# Side-chain swaps in a nanobody directed at a plasmid stabilization protein

The target is a plasmid stabilization protein, or possibly one domain of it. Its site spans strands, an adjoining helical region and a loop, with exposed aromatic rings bordered by charged side chains. The binder is a 126-residue nanobody.

Target sequence: MLKYFLHPAAEKELSRIPLKEQGRIIEKLQELCRFSHPLQHQKVIKLGGKEYEEFRLRVGDYRIKFIFRKPSFIFITHVQHRQVGY

Starting nanobody: QVQLQESGGGLVQAGGSLTLSCAVSGLTSSVDALGWFRQAPGKEREFVAAIIKIIDFTYYTDSVKGRFTISRDNAKNTVFLQMNSLKPEDTAVYYCAAITNAKGAMLLSPGSYNYWGQGTQVTVSS

Backbone model:
């Protein structure tokens, strides 16, 4: 079972999202936490970079970025709406 | 079960310093994060500072950044709040709180904290 905290910045980002979408995001985070590793969830991908285990969970039009600390700790760093590329 | 006991409150002049302590007992290995909140008369309880143990992450409300420092002593199961450059606006009852079930924990939200101390009064006179 995974544990998760929201960084205060991610907490603020979530609070600005419509309540229905907040509920969907929370449900998907709870679903993610039923696994033992983030990559067991179909909507999770590992992000690039060599030094850090960063991941992204997709929930509809939203992207939830997080870091993983073994064996079971997730720290949510961003909750962001999908954006046209950069 | 986790028990929290604050100490170190008192009366201090503006510009002074004070160190609050919170002794943590019981099932201390279950504690994921520790925080300080404060409540002035007629106001809601507000977040002051917190520390997440496993990643050693600290966070402070804007009004105390640079003046307050949260820290902990693992050997003594104690968390501290060092308060420097105190202002009359810092006058409040200060509470220590703990999170023991981090399934969606929000550091700024009192609702994420499962256990609370009884509080210690800090009074800053001008």
């Amino acid at each position: 079972m995974l544990k998760y905290f929201l960084h205060p910045a991610a907490e603020k980002e979530l609070s600005r999202i419509p309540l229905k979408e907040q509920g969907r995001i929370i449900e998907k985070l709870q679903e993610l936490c039923r696994f033992s590793h983030p990559l067991q969830h179909q909507k999770v991908i590992k992000l690039g970079g060599k030094e850090y285990e960063e991941f992204r969970l997709r929930v509809g039009d939203y992207r939830i970025k997080f870091i993983f600390r073994k064996p079971s700790f997730i720290f949510i760093t961003h909750v962001q709406h999908r954006q046209v590329g950069y | 079960q986790v028990q929290l006991q604050e100490s170190g409150g008192g009366l201090v002049q503006a510009g002074g310093s004070l160190t609050l302590s919170c002794a943590v007992s019981g099932l201390t290995s279950s504690v994921d994060a520790l925080g300080w909140f404060r409540q002035a008369p007629g106001k809601e309880r507000e977040f002051v500072a917190a520390i997440i143990k496993i990643i050693d992450f600290t966070y402070y409300t804007d009004s105390v950044k640079g003046r307050f420092t949260i820290s902990r002593d693992n050997a003594k199961n104690t968390v501290f709040l060092q308060m420097n450059s105190l202002k009359p606006e810092d006058t409040a009852v200060y509470y220590c709180a703990a999170i023991t079930n981090a399934k969606g924990a929000m550091l700024l939200s009192p609702g994420s904290y499962n256990y609370w101390g009884q509080g210690t009064q800090v009074t800053v006179s001008s």

Residues are numbered sequentially along each chain, without an antibody numbering scheme. All structures, and all verdicts on whether a swap helps, harms or maintains binding, come from computation rather than experiment.

At the outset, the nanobody's CDR1 meets target Lys3 and Phe5. CDR2 covers a patch that includes target Pro8, Phe73 and Phe75, while CDR3 forms backbone hydrogen bonds with target Tyr4 and Leu6. Each round modifies the running best, initially the starting nanobody, and is compared with it.

## Round 1: valine in place of Leu108

With valine in place of Leu108 in CDR3, the design ranks about the same. Leucine touches target Pro8 and Glu11, whereas the shorter valine reaches only Pro8, suggesting that the Glu11 contact contributes little here. The running best keeps leucine.

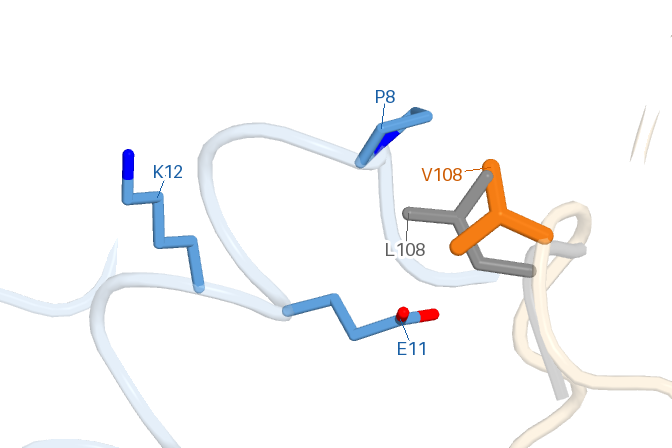
Valine (orange) in place of binder Leu108 (gray), with target Pro8, Glu11 and Lys12 (blue). Each close-up shows one of several predicted models, with close polar atoms joined by dashes; only those that persist from model to model count as bonds in the text.

## Round 2: arginine in place of Tyr59, aspartate in place of Gly104

Arginine in place of Tyr59 in CDR2, with aspartate in place of Gly104 in CDR3, ranks far worse. Originally, the tyrosine rests on target Pro8 and the glycine's backbone hydrogen-bonds to that of target Tyr4. The variant cannot be placed reliably on the target, so its contacts offer no explanation. Both swaps are dropped.

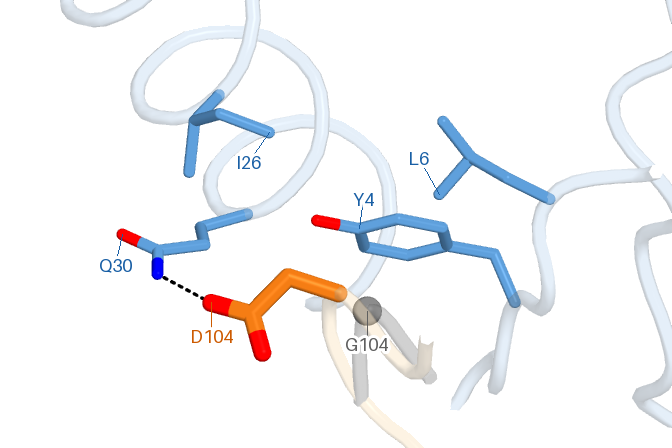
Aspartate in place of binder Gly104, with target Tyr4, Leu6, Ile26 and Gln30.

## Round 3: glutamate in place of Ile55, tryptophan in place of Gly104

The design ranks far worse with glutamate in place of Ile55 and tryptophan in place of Gly104. In CDR2, isoleucine lies against target Arg69, Phe73 and Phe75; glutamate loses Phe75 and forms no salt bridge with Arg69. Tryptophan touches target Tyr4 but forfeits glycine's backbone bond, and binder Phe57 leaves target Pro8. Charge beside aromatic rings and bulk at a close backbone approach are both plausible costs. Neither swap is kept.

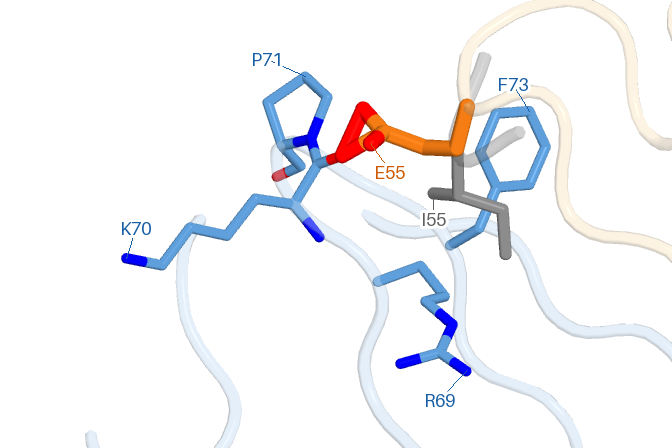
Glutamate in place of binder Ile55, with the old binder overlaid on the new pose and target Arg69, Lys70, Pro71 and Phe73 shown.

## Round 4: asparagine in place of Ile55, glutamine in place of Tyr59

Pairing asparagine in place of Ile55 with glutamine in place of Tyr59 ranks worse. Asparagine retains target Phe73 but loses Arg69 and Phe75, while glutamine preserves tyrosine's contact with target Pro8. Binder Ile54 now touches target Arg69 and hydrogen-bonds to it through the backbone, which may not make up for poorer nonpolar coverage. The running best is unchanged.

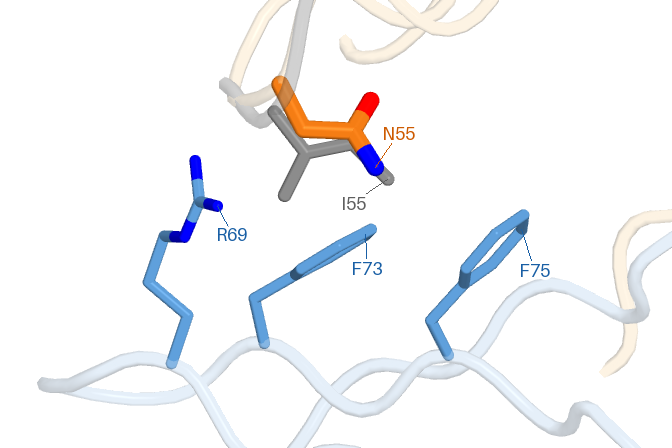
Asparagine in place of binder Ile55, with target Arg69, Phe73 and Phe75.

## Round 5: tyrosine in place of Ile55, tryptophan in place of Ile99

Tyrosine in place of Ile55 and tryptophan in place of Ile99 together rank worse. Tyrosine keeps target Arg69, Phe73 and Phe75, and tryptophan, in CDR3, keeps target Phe5. Elsewhere in CDR3, however, Ala102 leaves target Phe5, Met106 leaves target Leu6, and Gly104 loses its backbone bond to target Tyr4. The extra bulk may unseat the loop. Both isoleucines stay.

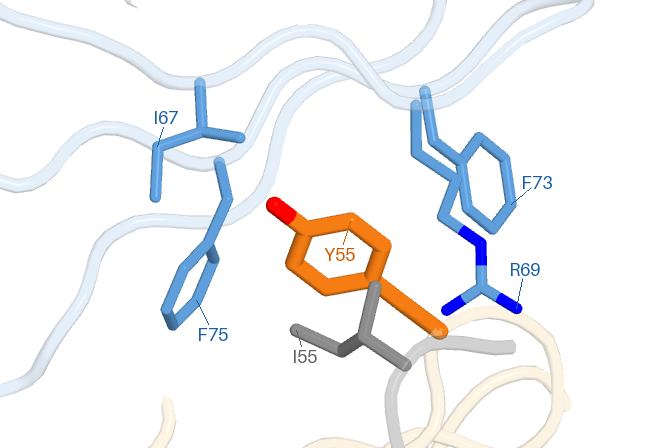
Tyrosine in place of binder Ile55, with target Ile67, Arg69, Phe73 and Phe75.

## Round 6: leucine in place of Asp32, arginine in place of Ser109

With leucine in place of Asp32 in CDR1 and arginine in place of Ser109 in CDR3, the design ranks better. Leucine keeps target Phe5 but gives up aspartate's salt bridge to target Lys3. Serine only grazes target Glu11, whereas the long, positive arginine lies against it and forms a salt bridge; binder Leu108 loses its own contact there. The new charge pair is a plausible benefit, though neither swap is tested alone. Both enter the running best.

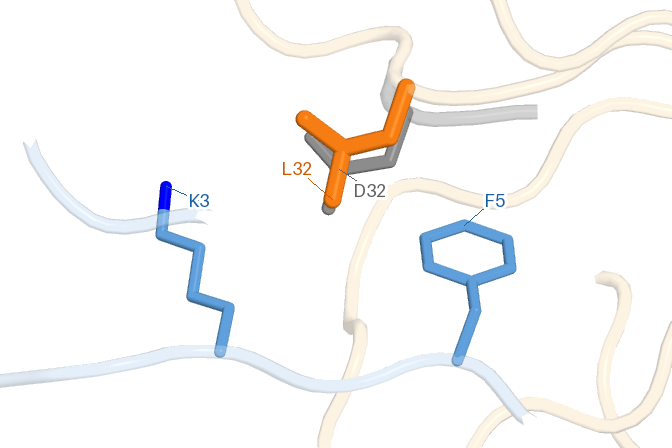
Leucine in place of binder Asp32, with target Lys3 and Phe5.

## Round 7: glycine in place of Ala33, arginine in place of Ile52

Glycine in place of Ala33, combined with arginine in place of Ile52, ranks worse. In CDR1, alanine touches target Phe5, while glycine makes no lasting contact. In CDR2, isoleucine spans target Phe5, Phe73 and Phe75, but arginine retains only Phe5. Binder Ile99 also leaves that ring. New hydrogen bonds to target Glu11 and Lys12 apparently cannot offset the thinner cover over the aromatic patch, and the pair is discarded.

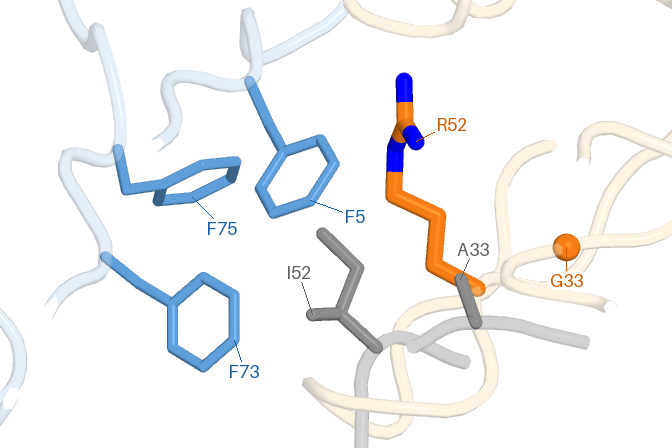
Arginine in place of binder Ile52 and glycine in place of binder Ala33, with target Phe5, Phe73 and Phe75.

## Round 8: glycine in place of Ala105

Glycine in place of Ala105 in CDR3 ranks better. Alanine touches target Phe5 and pairs its backbone with target Tyr4 and Leu6; glycine keeps only the Leu6 bond. Several other contacts fade, but binder Met106 reaches target Ile26, binder Leu32 reaches target Lys3, and binder Tyr59 hydrogen-bonds to target Lys12. The gain belongs to this single swap, although the contacts do not clearly explain it. Removing the methyl group may let the loop settle differently. Glycine joins the running best.

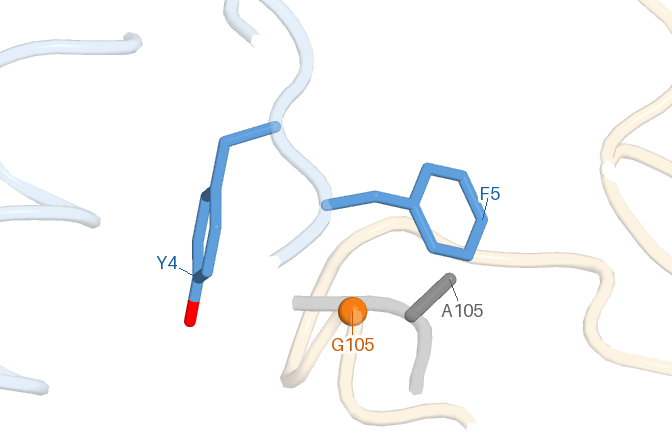
Glycine in place of binder Ala105, with target Tyr4 and Phe5.

## Round 9: glutamine in place of Ile54, lysine in place of Met106

The variant with glutamine in place of Ile54 and lysine in place of Met106 ranks far worse. Glutamine preserves the CDR2 contact with target Phe73 and adds a backbone hydrogen bond to target Arg69. Methionine fits among target Leu6, Glu11, Leu14 and Ile26, but lysine loses Leu14 and Ile26 without forming a salt bridge to Glu11. A charged tip probably suits this largely hydrophobic pocket poorly. Neither swap carries forward.

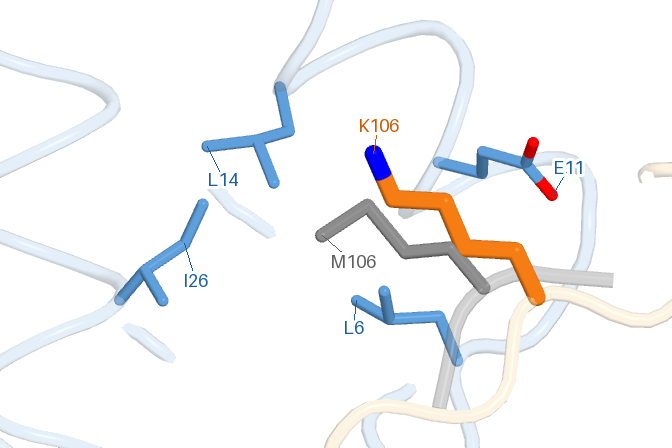
Lysine in place of binder Met106, with target Leu6, Glu11, Leu14 and Ile26.

## Round 10: glutamine in place of Ile52, aspartate in place of Tyr59

Introducing glutamine in place of Ile52 and aspartate in place of Tyr59 makes the design rank far worse. Glutamine touches target Phe5 and Phe73, as isoleucine does. Aspartate stays on target Pro8 but lacks tyrosine's hydrogen bond to target Lys12. The contact changes are modest for so large a drop, which may instead reflect the cost of shielding polar groups from water against nonpolar surfaces. The running best stands.

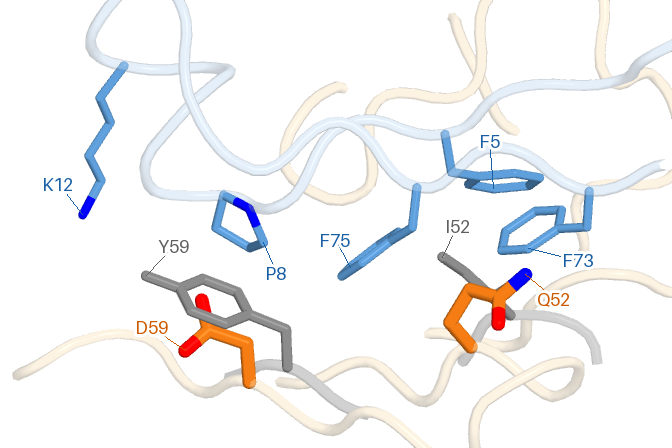
Glutamine in place of binder Ile52 and aspartate in place of binder Tyr59, with target Phe5, Pro8, Lys12, Phe73 and Phe75.

## Round 11: asparagine in place of Phe57

Asparagine in place of Phe57 in CDR2 ranks far worse. The phenylalanine ring bridges target His7, Pro8 and Phe75, whereas asparagine holds on to none of them. Binder Ile52 and Tyr59 pick up contacts with target Phe75, but Tyr59 loses its bond to target Lys12. As the only swap, this points to a substantial role for the ring in predicted binding. Phenylalanine is retained.

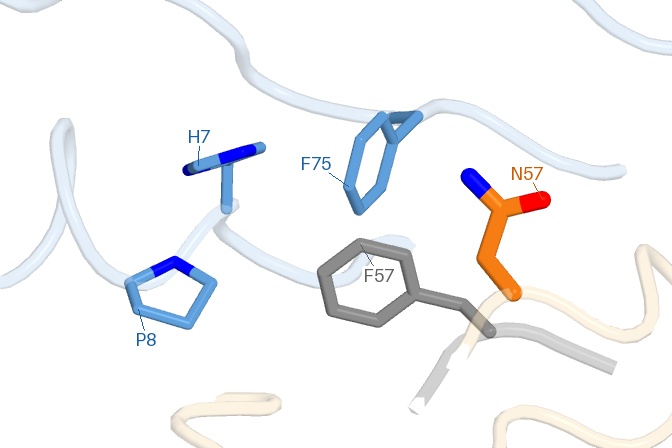
Asparagine in place of binder Phe57, with target His7, Pro8 and Phe75.

## Round 12: leucine in place of Ile55, aspartate in place of Lys103

With leucine in place of Ile55 and aspartate in place of Lys103, the design ranks worse. Leucine keeps target Phe75 but trades Phe73 for Arg69. In CDR3, the backbone hydrogen bond at position 103 moves from target Gln30 to Tyr4. Either the altered branching or the charge reversal could be responsible, and the contacts do not settle which. Both swaps are set aside.

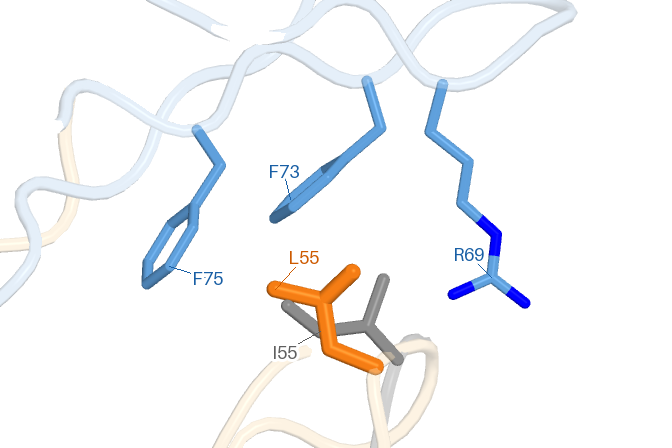
Leucine in place of binder Ile55, with target Arg69, Phe73 and Phe75.

## Round 13: glutamate in place of Leu32, phenylalanine in place of Met106

Glutamate in place of Leu32 and phenylalanine in place of Met106 yield a design that ranks better. Glutamate keeps leucine's contacts with target Lys3 and Phe5 and restores a salt bridge to Lys3. Phenylalanine meets target Leu6, Glu11, Leu14 and Ile26, like methionine, and also reaches Tyr4. Binder Gly105 regains the backbone bond to target Tyr4. Charge pairing and fuller occupation of the pocket may both contribute, and the pair passes into the running best.

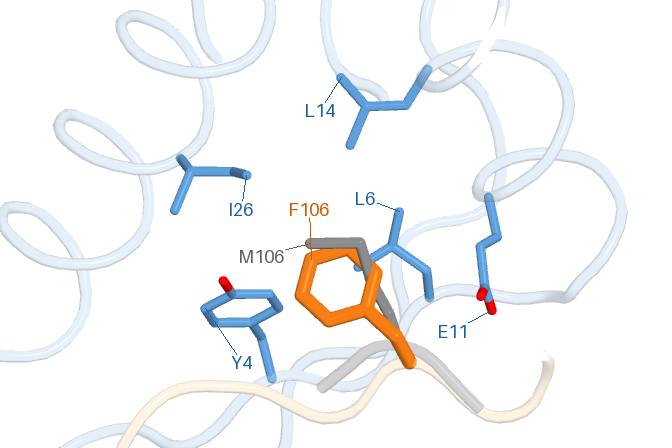
Phenylalanine in place of binder Met106, with target Tyr4, Leu6, Glu11, Leu14 and Ile26.

## Round 14: leucine in place of Ile52, histidine in place of Tyr59

The ranking is essentially level with leucine in place of Ile52 and histidine in place of Tyr59. Leucine covers target Phe5, Phe73 and Phe75, just as isoleucine does in the running best. Histidine remains on target Pro8 without the hydrogen bond to target Lys12. This suggests that the bond is dispensable when a hydrophobic side chain at 52 and a ring at 59 are preserved. Neither swap is adopted.

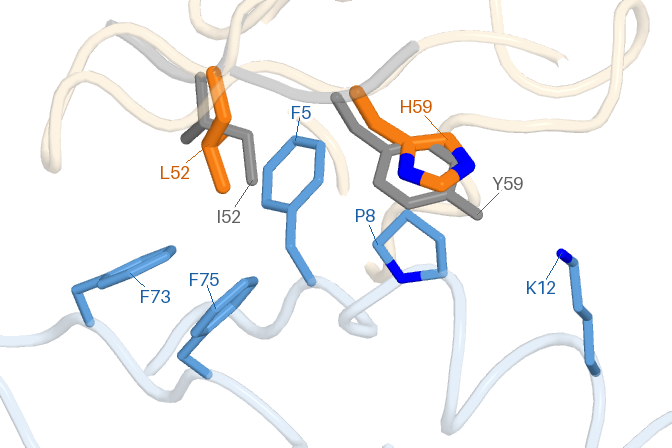
Leucine in place of binder Ile52 and histidine in place of binder Tyr59, with target Phe5, Pro8, Lys12, Phe73 and Phe75.

## Round 15: aspartate in place of Asn101, tyrosine in place of Gly105

Aspartate in place of Asn101, alongside tyrosine in place of Gly105, ranks far worse. In CDR3, asparagine touches target Phe5 and hydrogen-bonds to the backbone of target Tyr4; aspartate, which lacks the amide donor, disengages. Tyrosine keeps glycine's backbone bonds to target Tyr4 and Leu6 and adds contact with Phe5, but binder Phe106 leaves Tyr4. The missing donor, crowding by the ring, or both may account for the drop. The running best is unaltered.

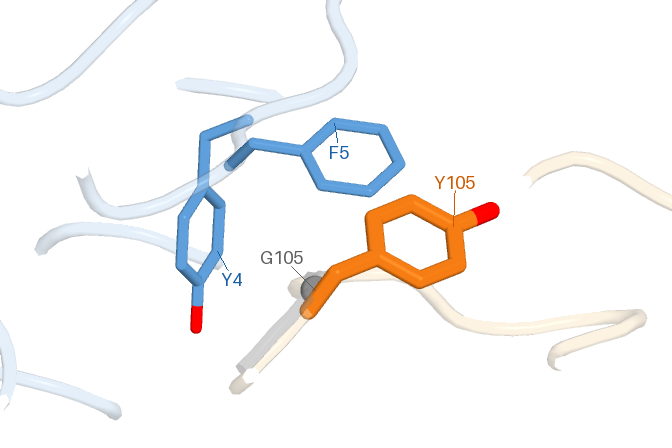
Tyrosine in place of binder Gly105, with target Tyr4 and Phe5.

## Round 16: asparagine in place of Glu32, aspartate in place of Arg109

The design ranks worse with asparagine in place of Glu32 and aspartate in place of Arg109. Asparagine keeps target Phe5 but loses the salt bridge to target Lys3. Aspartate retains the backbone bond to target Glu11 while replacing arginine's salt bridge with a nearby like charge. Binder Phe106 also leaves target Tyr4. The lost charge pairs are a likely cause, though their shares cannot be separated. Both swaps are dropped.

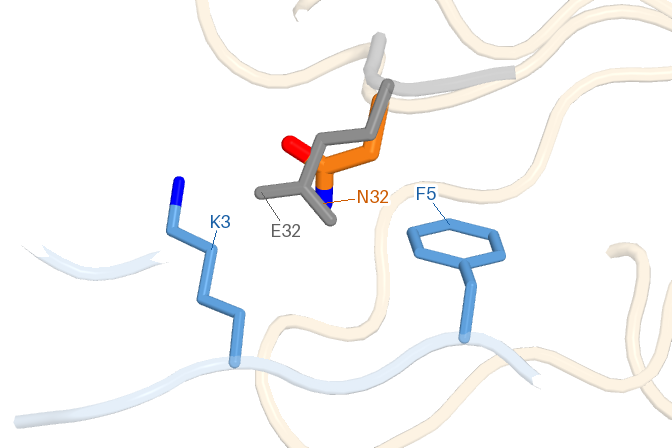
Asparagine in place of binder Glu32, with target Lys3 and Phe5.

## The resulting design

The overall best is the design from round 13, which ranks far better than the start and has a confidently predicted interface. It carries glutamate in place of Asp32, glycine in place of Ala105, phenylalanine in place of Met106 and arginine in place of Ser109.

Final nanobody: QVQLQESGGGLVQAGGSLTLSCAVSGLTSSVEALGWFRQAPGKEREFVAAIIKIIDFTYYTDSVKGRFTISRDNAKNTVFLQMNSLKPEDTAVYYCAAITNAKGGFLLRPGSYNYWGQGTQVTVSS

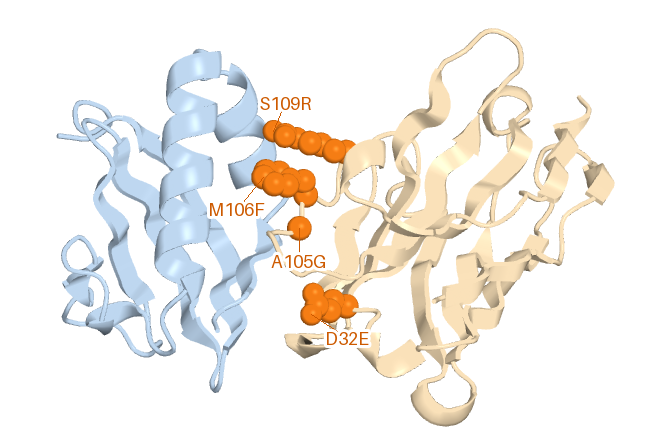
The final complex, with the target in pale blue, the binder in pale orange and side chains that differ from the start as orange spheres.

## What the target asks of a binder

The predictions favor nonpolar cover over the target's aromatic patch. Binder Phe57 has the clearest support, lying across target His7, Pro8 and Phe75. Isoleucine or leucine suits binder position 52, and a ring suits position 59 beside target Pro8. Binder Ala33 and Ile99 cover target Phe5, and Ile54 covers Phe73. Every variant replacing binder Ile55 ranks worse, though always with a second swap present.

In CDR3, the predictions favor backbone pairing with target Tyr4 and Leu6, glycine at binder positions 104 and 105, and a large hydrophobic side chain at 106 reaching target Leu14 and Ile26. Complementary charges complete the modelled interface, with binder Glu32 facing target Lys3 and binder Arg109 facing target Glu11.

The features to avoid, inferred mostly from paired swaps, are polar or charged side chains at binder positions 52, 55, 57 and 106, added bulk at 99, 104 and 105, and acidic residues at 101 and 109.